# Reading a minibinder's interface with TusD

The target is the sulfurtransferase complex subunit TusD from Buchnera aphidicola: MIYTIIIKGSSCGTENSLSALFFSRALICKNKHKIKSIFFVSDGVLNANKFISPEINEYNLKKKWSIFSLTNKVKLNVCFSAALRRGIIGIKETCNIKILEGNLDIFFKISSLEKLSRHIKISDRVIQF

The starting design is a minibinder of 63 residues: MKITIFDKNGYELGELEISGDGEIVGVRPNVKSEEQRNFSFDDKEELKDIIKLMMKMLRDLLN

Predicted starting complex, target first:
């Protein structure tokens, strides 16, 4: 089955993004499922902040998402409007607000809700965390 | 924690609730539409197996 995973939970204080990562890993482990995309929306876009520094005992969730994306060739999509609203700045936005560097991690990609809609249409299931 | 499952048409098939102890407390299919009843027994069992593996991984990490 083909899945699209939607993540609304931040990297902090809840298990939503962590659970989504391990759900995605469990899907791949079953060998009969594919993930079309991972889509961070709402507060979930905060997972893509490259400047997040986890506590000494906290799981480095952003790094694990990046490894998951690279290993399994799964795109990490970040909702444009939610990112802008929460101060997640990609390279394109750095030009518009005159800053030298954005805070979007290099493994995450700004995307539109139109792209999410297209990915949903080709997926058999959509799971929201 | 709640996980919401949708079909390819964007219709909600149901919700899974995970307790604070990490247990799956149930699958609640949306029973108001015949189309949403296509959330089959086999689909539910497959999702339960995936979630059991996820919860095992989480328990191993969080201890």
């Amino acid at each position: 089955m083909i899945y699209t995973i939607i993540i609304k939970g931040s990297s902090c204080g809840t298990e939503n993004s962590l659970s989504a990562l391990f759900f995605s890993r469990a899907l791949i482990c079953k060998n009969k499922h594919k993930i079309k995309s991972i889509f961070f929306v709402s507060d979930g876009v905060l997972n893509a902040n490259k400047f997040i520094s986890p506590e000494i005992n906290e799981y480095n969730l952003k790094k694990k998402w990046s490894i998951f994306s690279l290993t399994n060739k799964v795109k990490l999509n970040v909702c444009f409007s939610a990112a802008l609203r929460r101060g997640i700045i990609g390279i394109k936005e750095t030009c518009n607000i005159k800053i030298l560097e954005g805070n979007l991690d290099i493994f995450f990609k700004i995307s539109s809700l139109e792209k999410l809609s297209r990915h949903i249409k080709i997926s058999d299931r959509v799971i929201q965390f | 924690m709640k996980i919401t499952i949708f079909d390819k048409n964007g219709y909600e098939l149901g919700e899974l609730e995970i307790s604070g102890d990490g247990e799956i407390v149930g699958v609640r299919p949306n029973v108001k539409s015949e189309e949403q009843r296509n959330f089959s027994f086999d689909d539910k069992e497959e999702l339960k197996d995936i979630i059991k593996l996820m919860m095992k991984m989480l328990r191993d990490l969080l201890n």

The site has two parts. The binder's first strand pairs with a target strand through backbone hydrogen bonds to V126 and Q128. The binder's helix lies across a largely nonpolar helical face of the target, including L18, F22, F23, A26 and L27, while binder D43 and E46 form salt bridges with target R125.

All structures here are modeled, and every effect on binding is a computed estimate that no experiment has tested. Each variant is compared with the parent sequence, the best design up to that point. Substituted positions always belong to the binder.

## 1. Positions 3 and 50

Gain, loss or no change from I to M at position 3 with I to T at position 50?

Result: A predicted loss. In the parent sequence, I3 rests against target F129, and I50 sits among target F23, A26, L27 and K30. The variant cannot be placed reliably on the target. A smaller, polar threonine may suit that greasy patch poorly, but this pair cannot show which substitution is responsible.

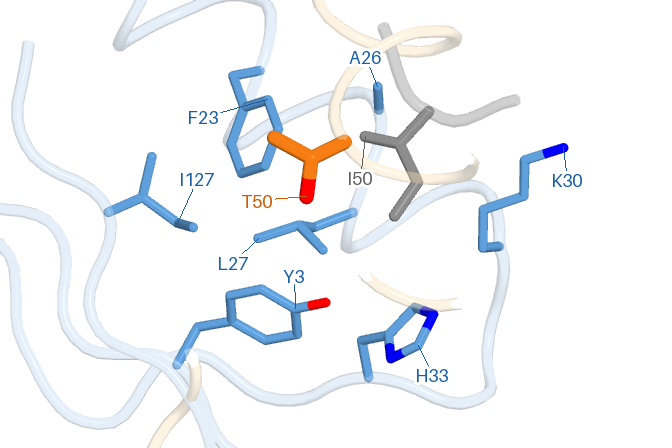
I to T at position 50, overlaid on the parent's pose, with the old side chain gray, the new one orange, and target residues including F23, A26 and L27 blue. Throughout, dashed lines are the polar contacts of just the one model drawn; the text counts only contacts that most of the models share.

## 2. Positions 6 and 54

Would the binder bind better or worse after F to S at position 6 and M to Y at position 54?

Result: Worse, by prediction. Binder F6 covers target V126 and Q128, while M54 meets target S19, F22 and F23. No dependable pose emerges for the variant. Serine removes a ring, and tyrosine puts a rigid one where a flexible chain fitted, so either could contribute.

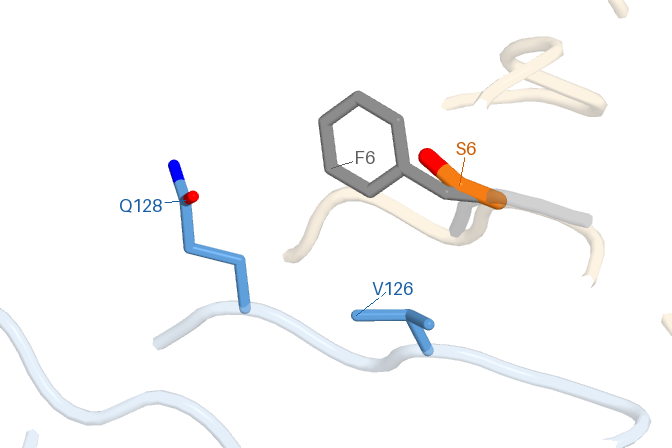
F to S at position 6, beside target V126 and Q128.

## 3. Position 61

Is the effect of L to F at position 61 on affinity positive, negative, or null?

Result: Positive in the model, and this variant becomes the parent sequence. Near the end of the binder's helix, leucine touches target F22 and Y59. Phenylalanine keeps both and reaches target K64, although binder M54 loses target S19. The larger ring probably fills the space beside these aromatic neighbors more fully.

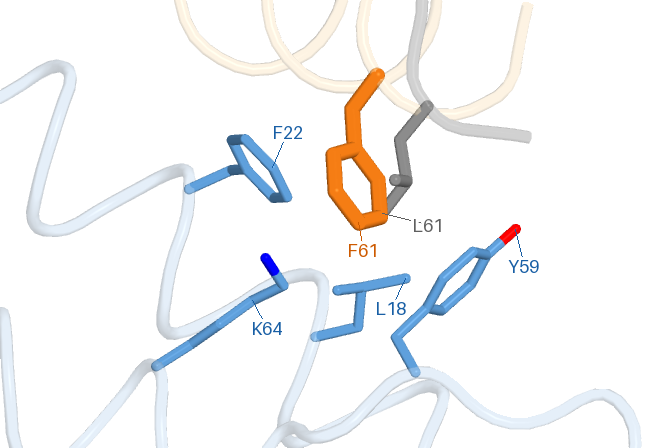
L to F at position 61, among target L18, F22, Y59 and K64.

## 4. Position 5

Gain, loss or no change from I to Y at position 5?

Result: Essentially no predicted change, so the parent sequence stays. Isoleucine on the first strand lies against target I127, whereas tyrosine only grazes target V126 and I127. Binder E46 gains a salt bridge to target R125, which may offset the looser packing.

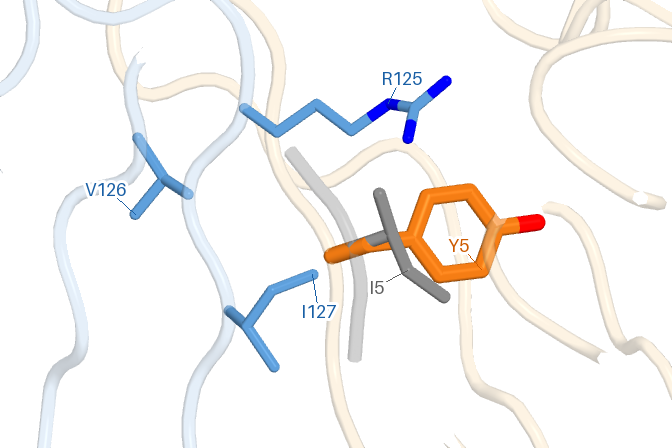
I to Y at position 5, near target R125, V126 and I127.

## 5. Positions 6 and 62

Would the binder bind better or worse after F to S at position 6 and L to M at position 62?

Result: Neither; binding is expected to be similar, and the pair is not kept. Serine gives up the ring's packing against target V126 and Q128 but retains the backbone hydrogen bond to V126. M62 brushes target L18, where leucine had no lasting contact, and binder E46 gains a salt bridge to target K32.

Strand pairing thus survives without the ring. This suggests that tyrosine at position 54 is the greater problem in variant 2, though compensation here is possible.

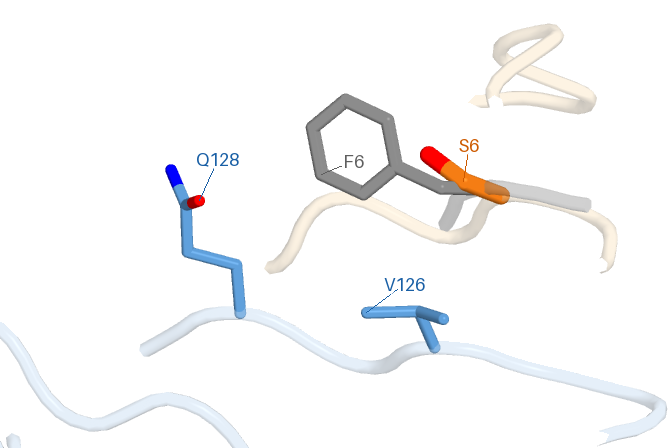
F to S at position 6, with target V126 and Q128.

## 6. Position 43

Is the effect of D to S at position 43 on affinity positive, negative, or null?

Result: Strongly negative, as computed. The aspartate, early in the binder's helix, forms a salt bridge with target R125. With serine, the binder's placement becomes uncertain. A plausible reason is that serine removes the charge and offers very little packing surface in exchange.

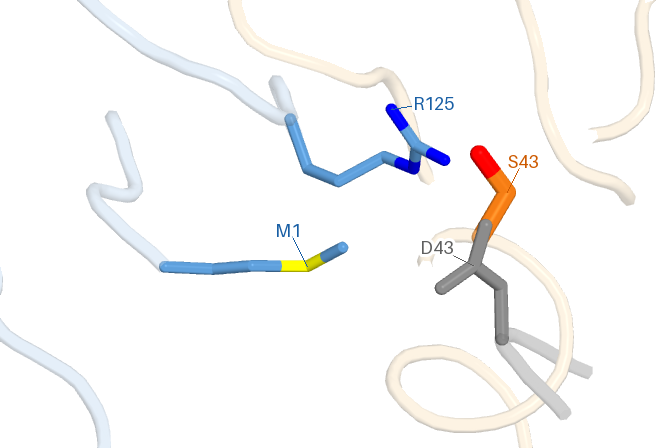
D to S at position 43, overlaid on the parent's pose near target M1 and R125.

## 7. Positions 53 and 57

Gain, loss or no change from L to F at position 53 with M to L at position 57?

Result: A large predicted loss. Binder L53 sits against target A26, and M57 stretches across target F22, R25, A26 and C29. A bulky ring or a branched leucine might disturb this close fit between helices, but the variant has no trustworthy pose, and the two effects cannot be separated.

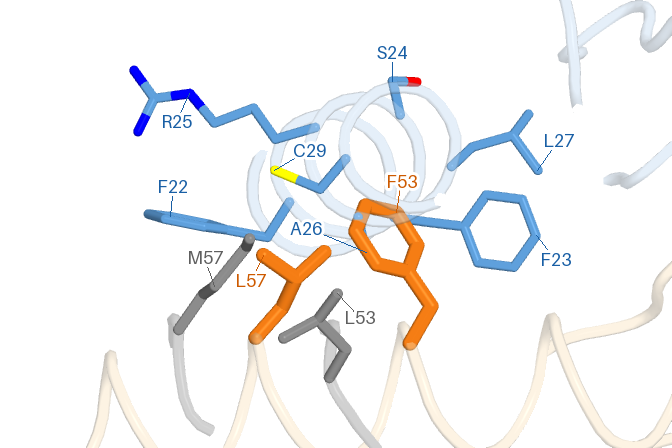
L to F at position 53 and M to L at position 57, overlaid on the parent's pose by target F22, R25, A26 and C29.

## 8. Position 50

Would the binder bind better or worse after I to A at position 50?

Result: Much worse, according to the prediction. Isoleucine spans target F23, A26, L27 and K30, and with alanine no convincing complex is found. This single substitution isolates position 50. A methyl group probably leaves a hollow in the middle of the nonpolar interface.

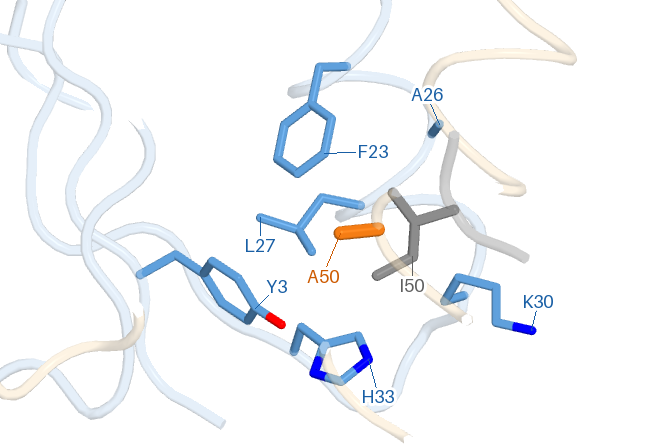
I to A at position 50, overlaid on the parent's pose among target F23, A26, L27 and K30.

## 9. Positions 13 and 43

Is the effect on affinity of L to D at position 13 with D to W at position 43 positive, negative, or null?

Result: About null in the model, and neither is carried forward. On the second strand, L13 touches target R125, a contact that aspartate drops. W43 lies against that arginine in place of the salt bridge. Binder E46 gains a salt bridge to it, and binder L58 picks up target S19. Packing may therefore stand in for charge at position 43, an option that serine largely lacks.

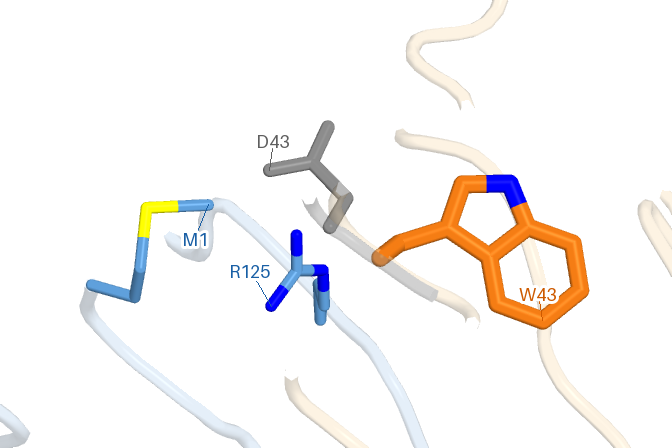
D to W at position 43, beside target M1 and R125.

## 10. Position 59

Gain, loss or no change from R to E at position 59?

Result: A large computed loss. This helix arginine has no persistent contact with the target, yet reversing its charge leaves the binder without a reliable placement. The contacts do not explain the outcome.

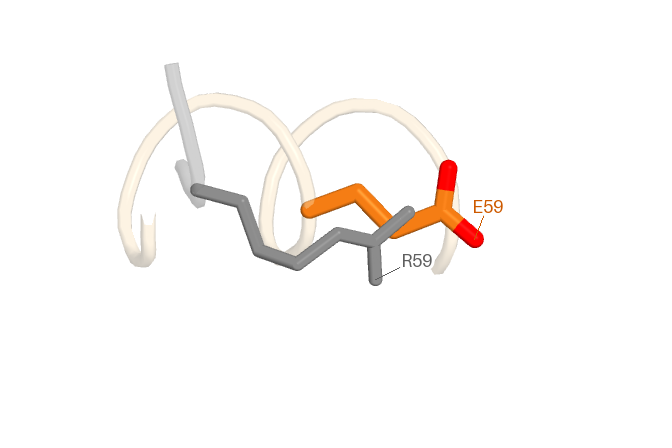
R to E at position 59, overlaid on the parent's pose, with no target residue near enough to draw.

## 11. Positions 3 and 40

Would the binder bind better or worse after I to M at position 3 and S to F at position 40?

Result: Much better, by prediction, and both substitutions enter the parent sequence. Where isoleucine meets only target F129, methionine also reaches target F23 and I127. Position 40, in the helix, makes no steady target contact before or after. Binder E46 leaves target H33 and gains packing and a salt bridge with target R125.

A long, flexible side chain linking the target's strand and helix is an attractive explanation, but F40 could help indirectly, so the credit belongs to the pair. The outcome also points toward threonine at position 50 as the trouble in variant 1.

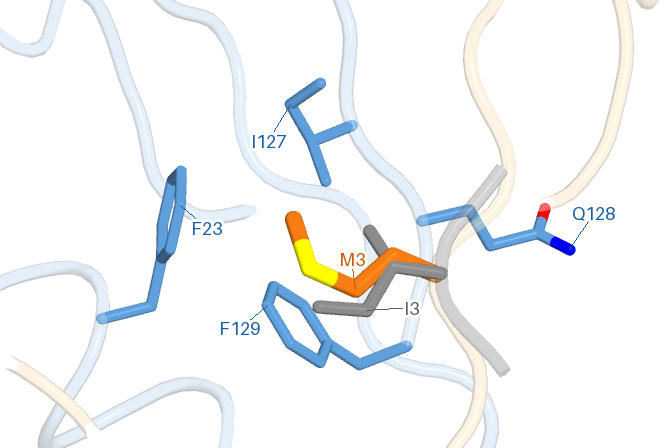
I to M at position 3, among target F23, I127, Q128 and F129.

## 12. Positions 3 and 6

Is the effect on affinity of M to W at position 3 with F to T at position 6 positive, negative, or null?

Result: Predicted to be strongly negative. Binder M3 fits among target F23, I127 and F129, and F6 lies over target V126 and Q128. The variant's own contacts are too uncertain to read. Since position 6 tolerates serine in variant 5, crowding by tryptophan is the likelier cause, although it is not tested alone.

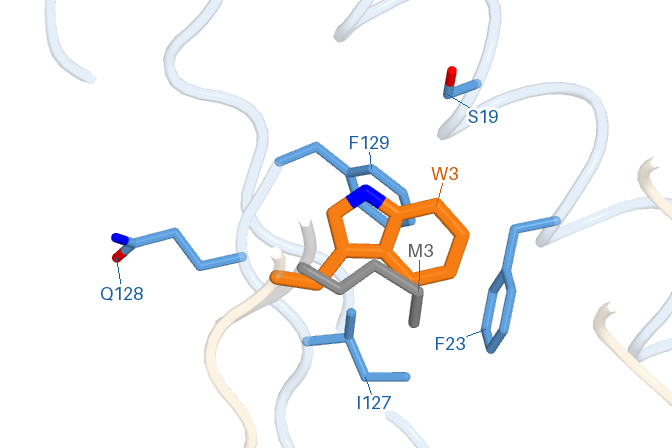
M to W at position 3, near target F23, I127 and F129.

## 13. Position 58

Gain, loss or no change from L to W at position 58?

Result: A modeled loss. This helix leucine contacts target L18 and F22. Tryptophan keeps both and extends to target E15 and S19. Those added neighbors are polar and may be poor partners for a large ring, so touching more of the target need not help.

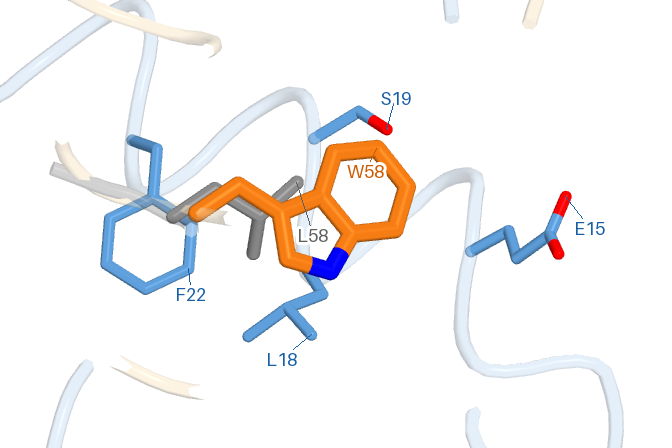
L to W at position 58, beside target E15, L18, S19 and F22.

## 14. Position 53

Would the binder bind better or worse after L to M at position 53?

Result: Worse, the prediction says. Methionine preserves leucine's contact with target A26 and adds target K30, so the contacts alone do not account for the decline. The more compact leucine may simply fit better over the small alanine.

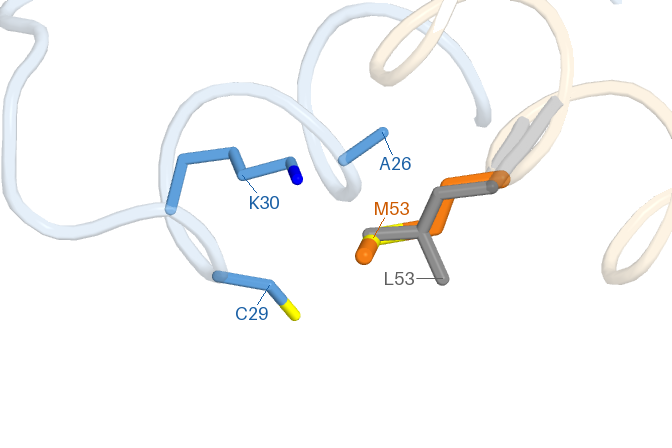
L to M at position 53, near target A26, C29 and K30.

## 15. Positions 39 and 50

Is the effect on affinity of F to G at position 39 with I to T at position 50 positive, negative, or null?

Result: Strongly negative in the model. Glycine loses the faint contact of F39 with target D124. T50 remains against target F23 and L27 and trades target H33 for A26, while binder E46 stops packing against target R125. Burying a hydroxyl in a nonpolar patch is probably costly, and glycine may also loosen the binder's helix.

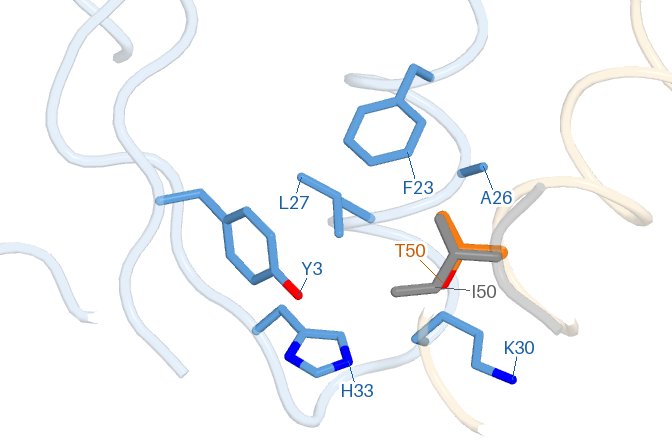
I to T at position 50, among target F23, A26, L27 and H33.

## 16. Position 43

Gain, loss or no change from D to T at position 43?

Result: A predicted gain, and T43 joins the parent sequence. Threonine still rests against target R125 and replaces the salt bridge with a hydrogen bond. Binder E46 gains contact with target M1 and a hydrogen bond to target Y3.

Charge at position 43 is evidently optional. Threonine's extra methyl group may supply packing that serine cannot, consistent with the tolerance of tryptophan, although those variants come from an earlier parent sequence.

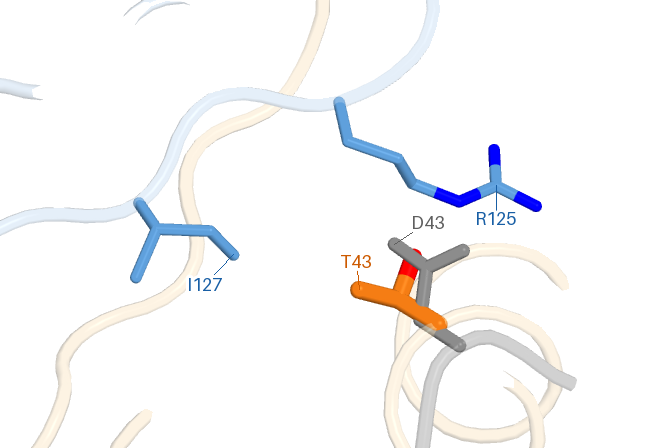
D to T at position 43, beside target R125 and I127.

## 17. Positions 23 and 60

Would the binder bind better or worse after E to K at position 23 and D to G at position 60?

Result: Neither; predicted binding is similar, and the parent sequence stands. Position 23 is in a loop and position 60 is near the helix's end. Neither engages the target steadily before or after, which may be why both substitutions are tolerated.

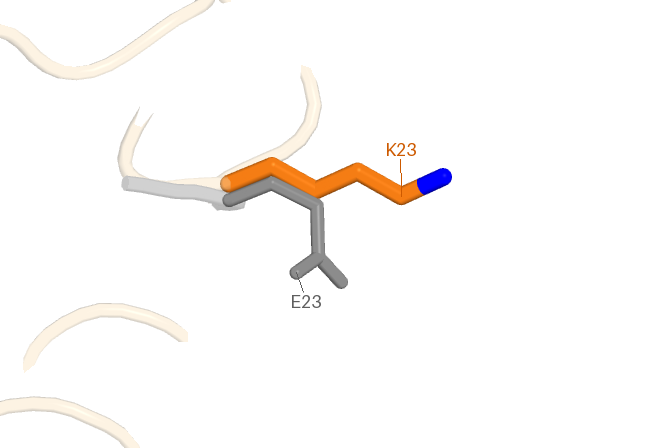
E to K at position 23, with no target residue close enough to show.

## 18. Positions 1 and 50

Is the effect on affinity of M to L at position 1 with I to V at position 50 positive, negative, or null?

Result: Negative, as computed. Leucine at the start of the first strand keeps target S19 but loses target F129. Valine keeps target F23, A26 and L27 but loses target H33. Elsewhere, binder L47 loses target I127, while binder F39 gains target R125. Both substitutions shorten a side chain's reach, and either may loosen the fit.

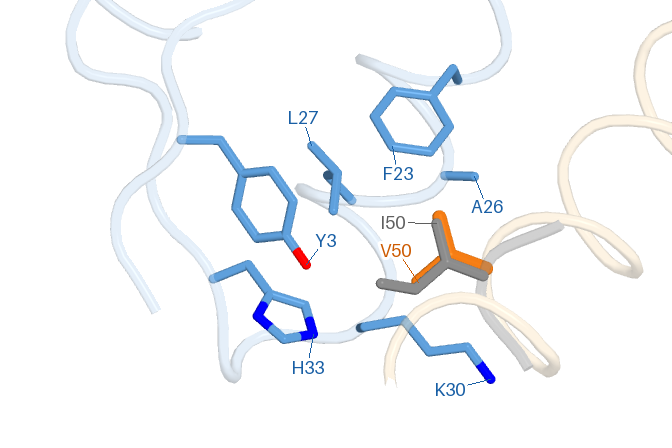
I to V at position 50, among target F23, A26, L27 and H33.

## 19. Position 39

Gain, loss or no change from F to L at position 39?

Result: No appreciable change is predicted, so F39 stays. Both side chains only skim target D124 and R125, suggesting that the ring matters little at this edge. Binder K8 gains hydrogen bonds to the backbone of target K121 and S123, without evident benefit.

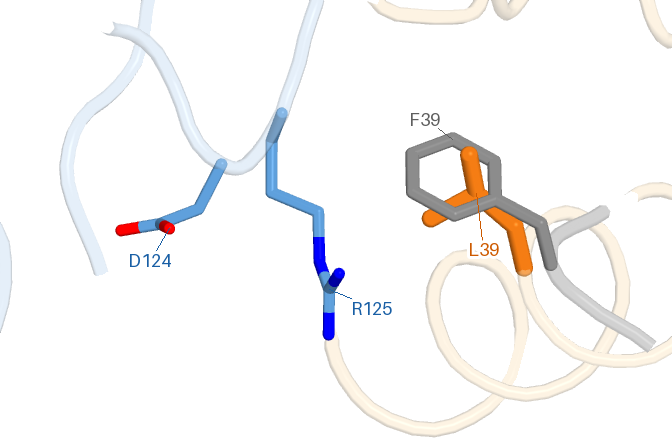
F to L at position 39, near target D124 and R125.

## The best design and its lessons

Variant 16 is the best overall, with far better predicted binding than the start: MKMTIFDKNGYELGELEISGDGEIVGVRPNVKSEEQRNFFFDTKEELKDIIKLMMKMLRDFLN

It carries I to M at position 3, S to F at position 40, D to T at position 43, and L to F at position 61, and its interface is modeled with confidence.

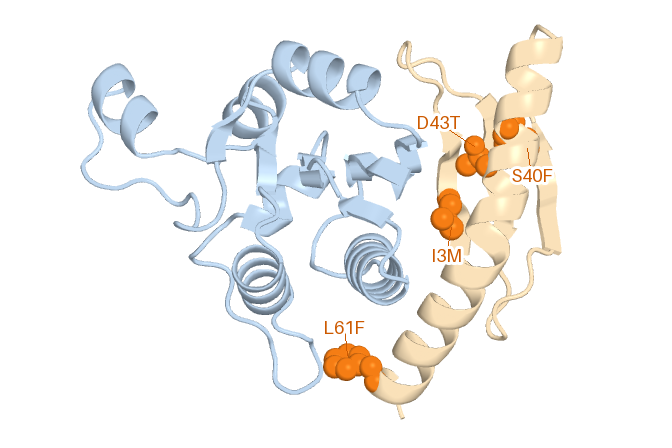
The whole final complex, with the target pale blue, the binder pale orange, and side chains that differ from the start as orange spheres.

The predictions favor a binder that pairs with the target's strand and covers its helical face with closely fitting nonpolar side chains. Binder positions 4 and 6 supply the backbone pairing. Beside them, a flexible methionine at position 3, favored together with F40, reaches target F23, I127 and F129.

Along the binder's helix, the models prefer isoleucine at position 50, leucines at 53 and 58, and an aromatic ring at 61 against target F22 and Y59. Methionines at 54 and 57 complete that surface. Around target R125, they favor a threonine at 43 that both packs and hydrogen bonds, with binder E46 providing the salt bridge.

The predictions argue against smaller or polar residues at 50, serine at 43, methionine at 53, tryptophan at 58 and glutamate at 59. Paired substitutions also cast doubt, less directly, on bulky rings at 3, 53 and 54 and on glycine at 39.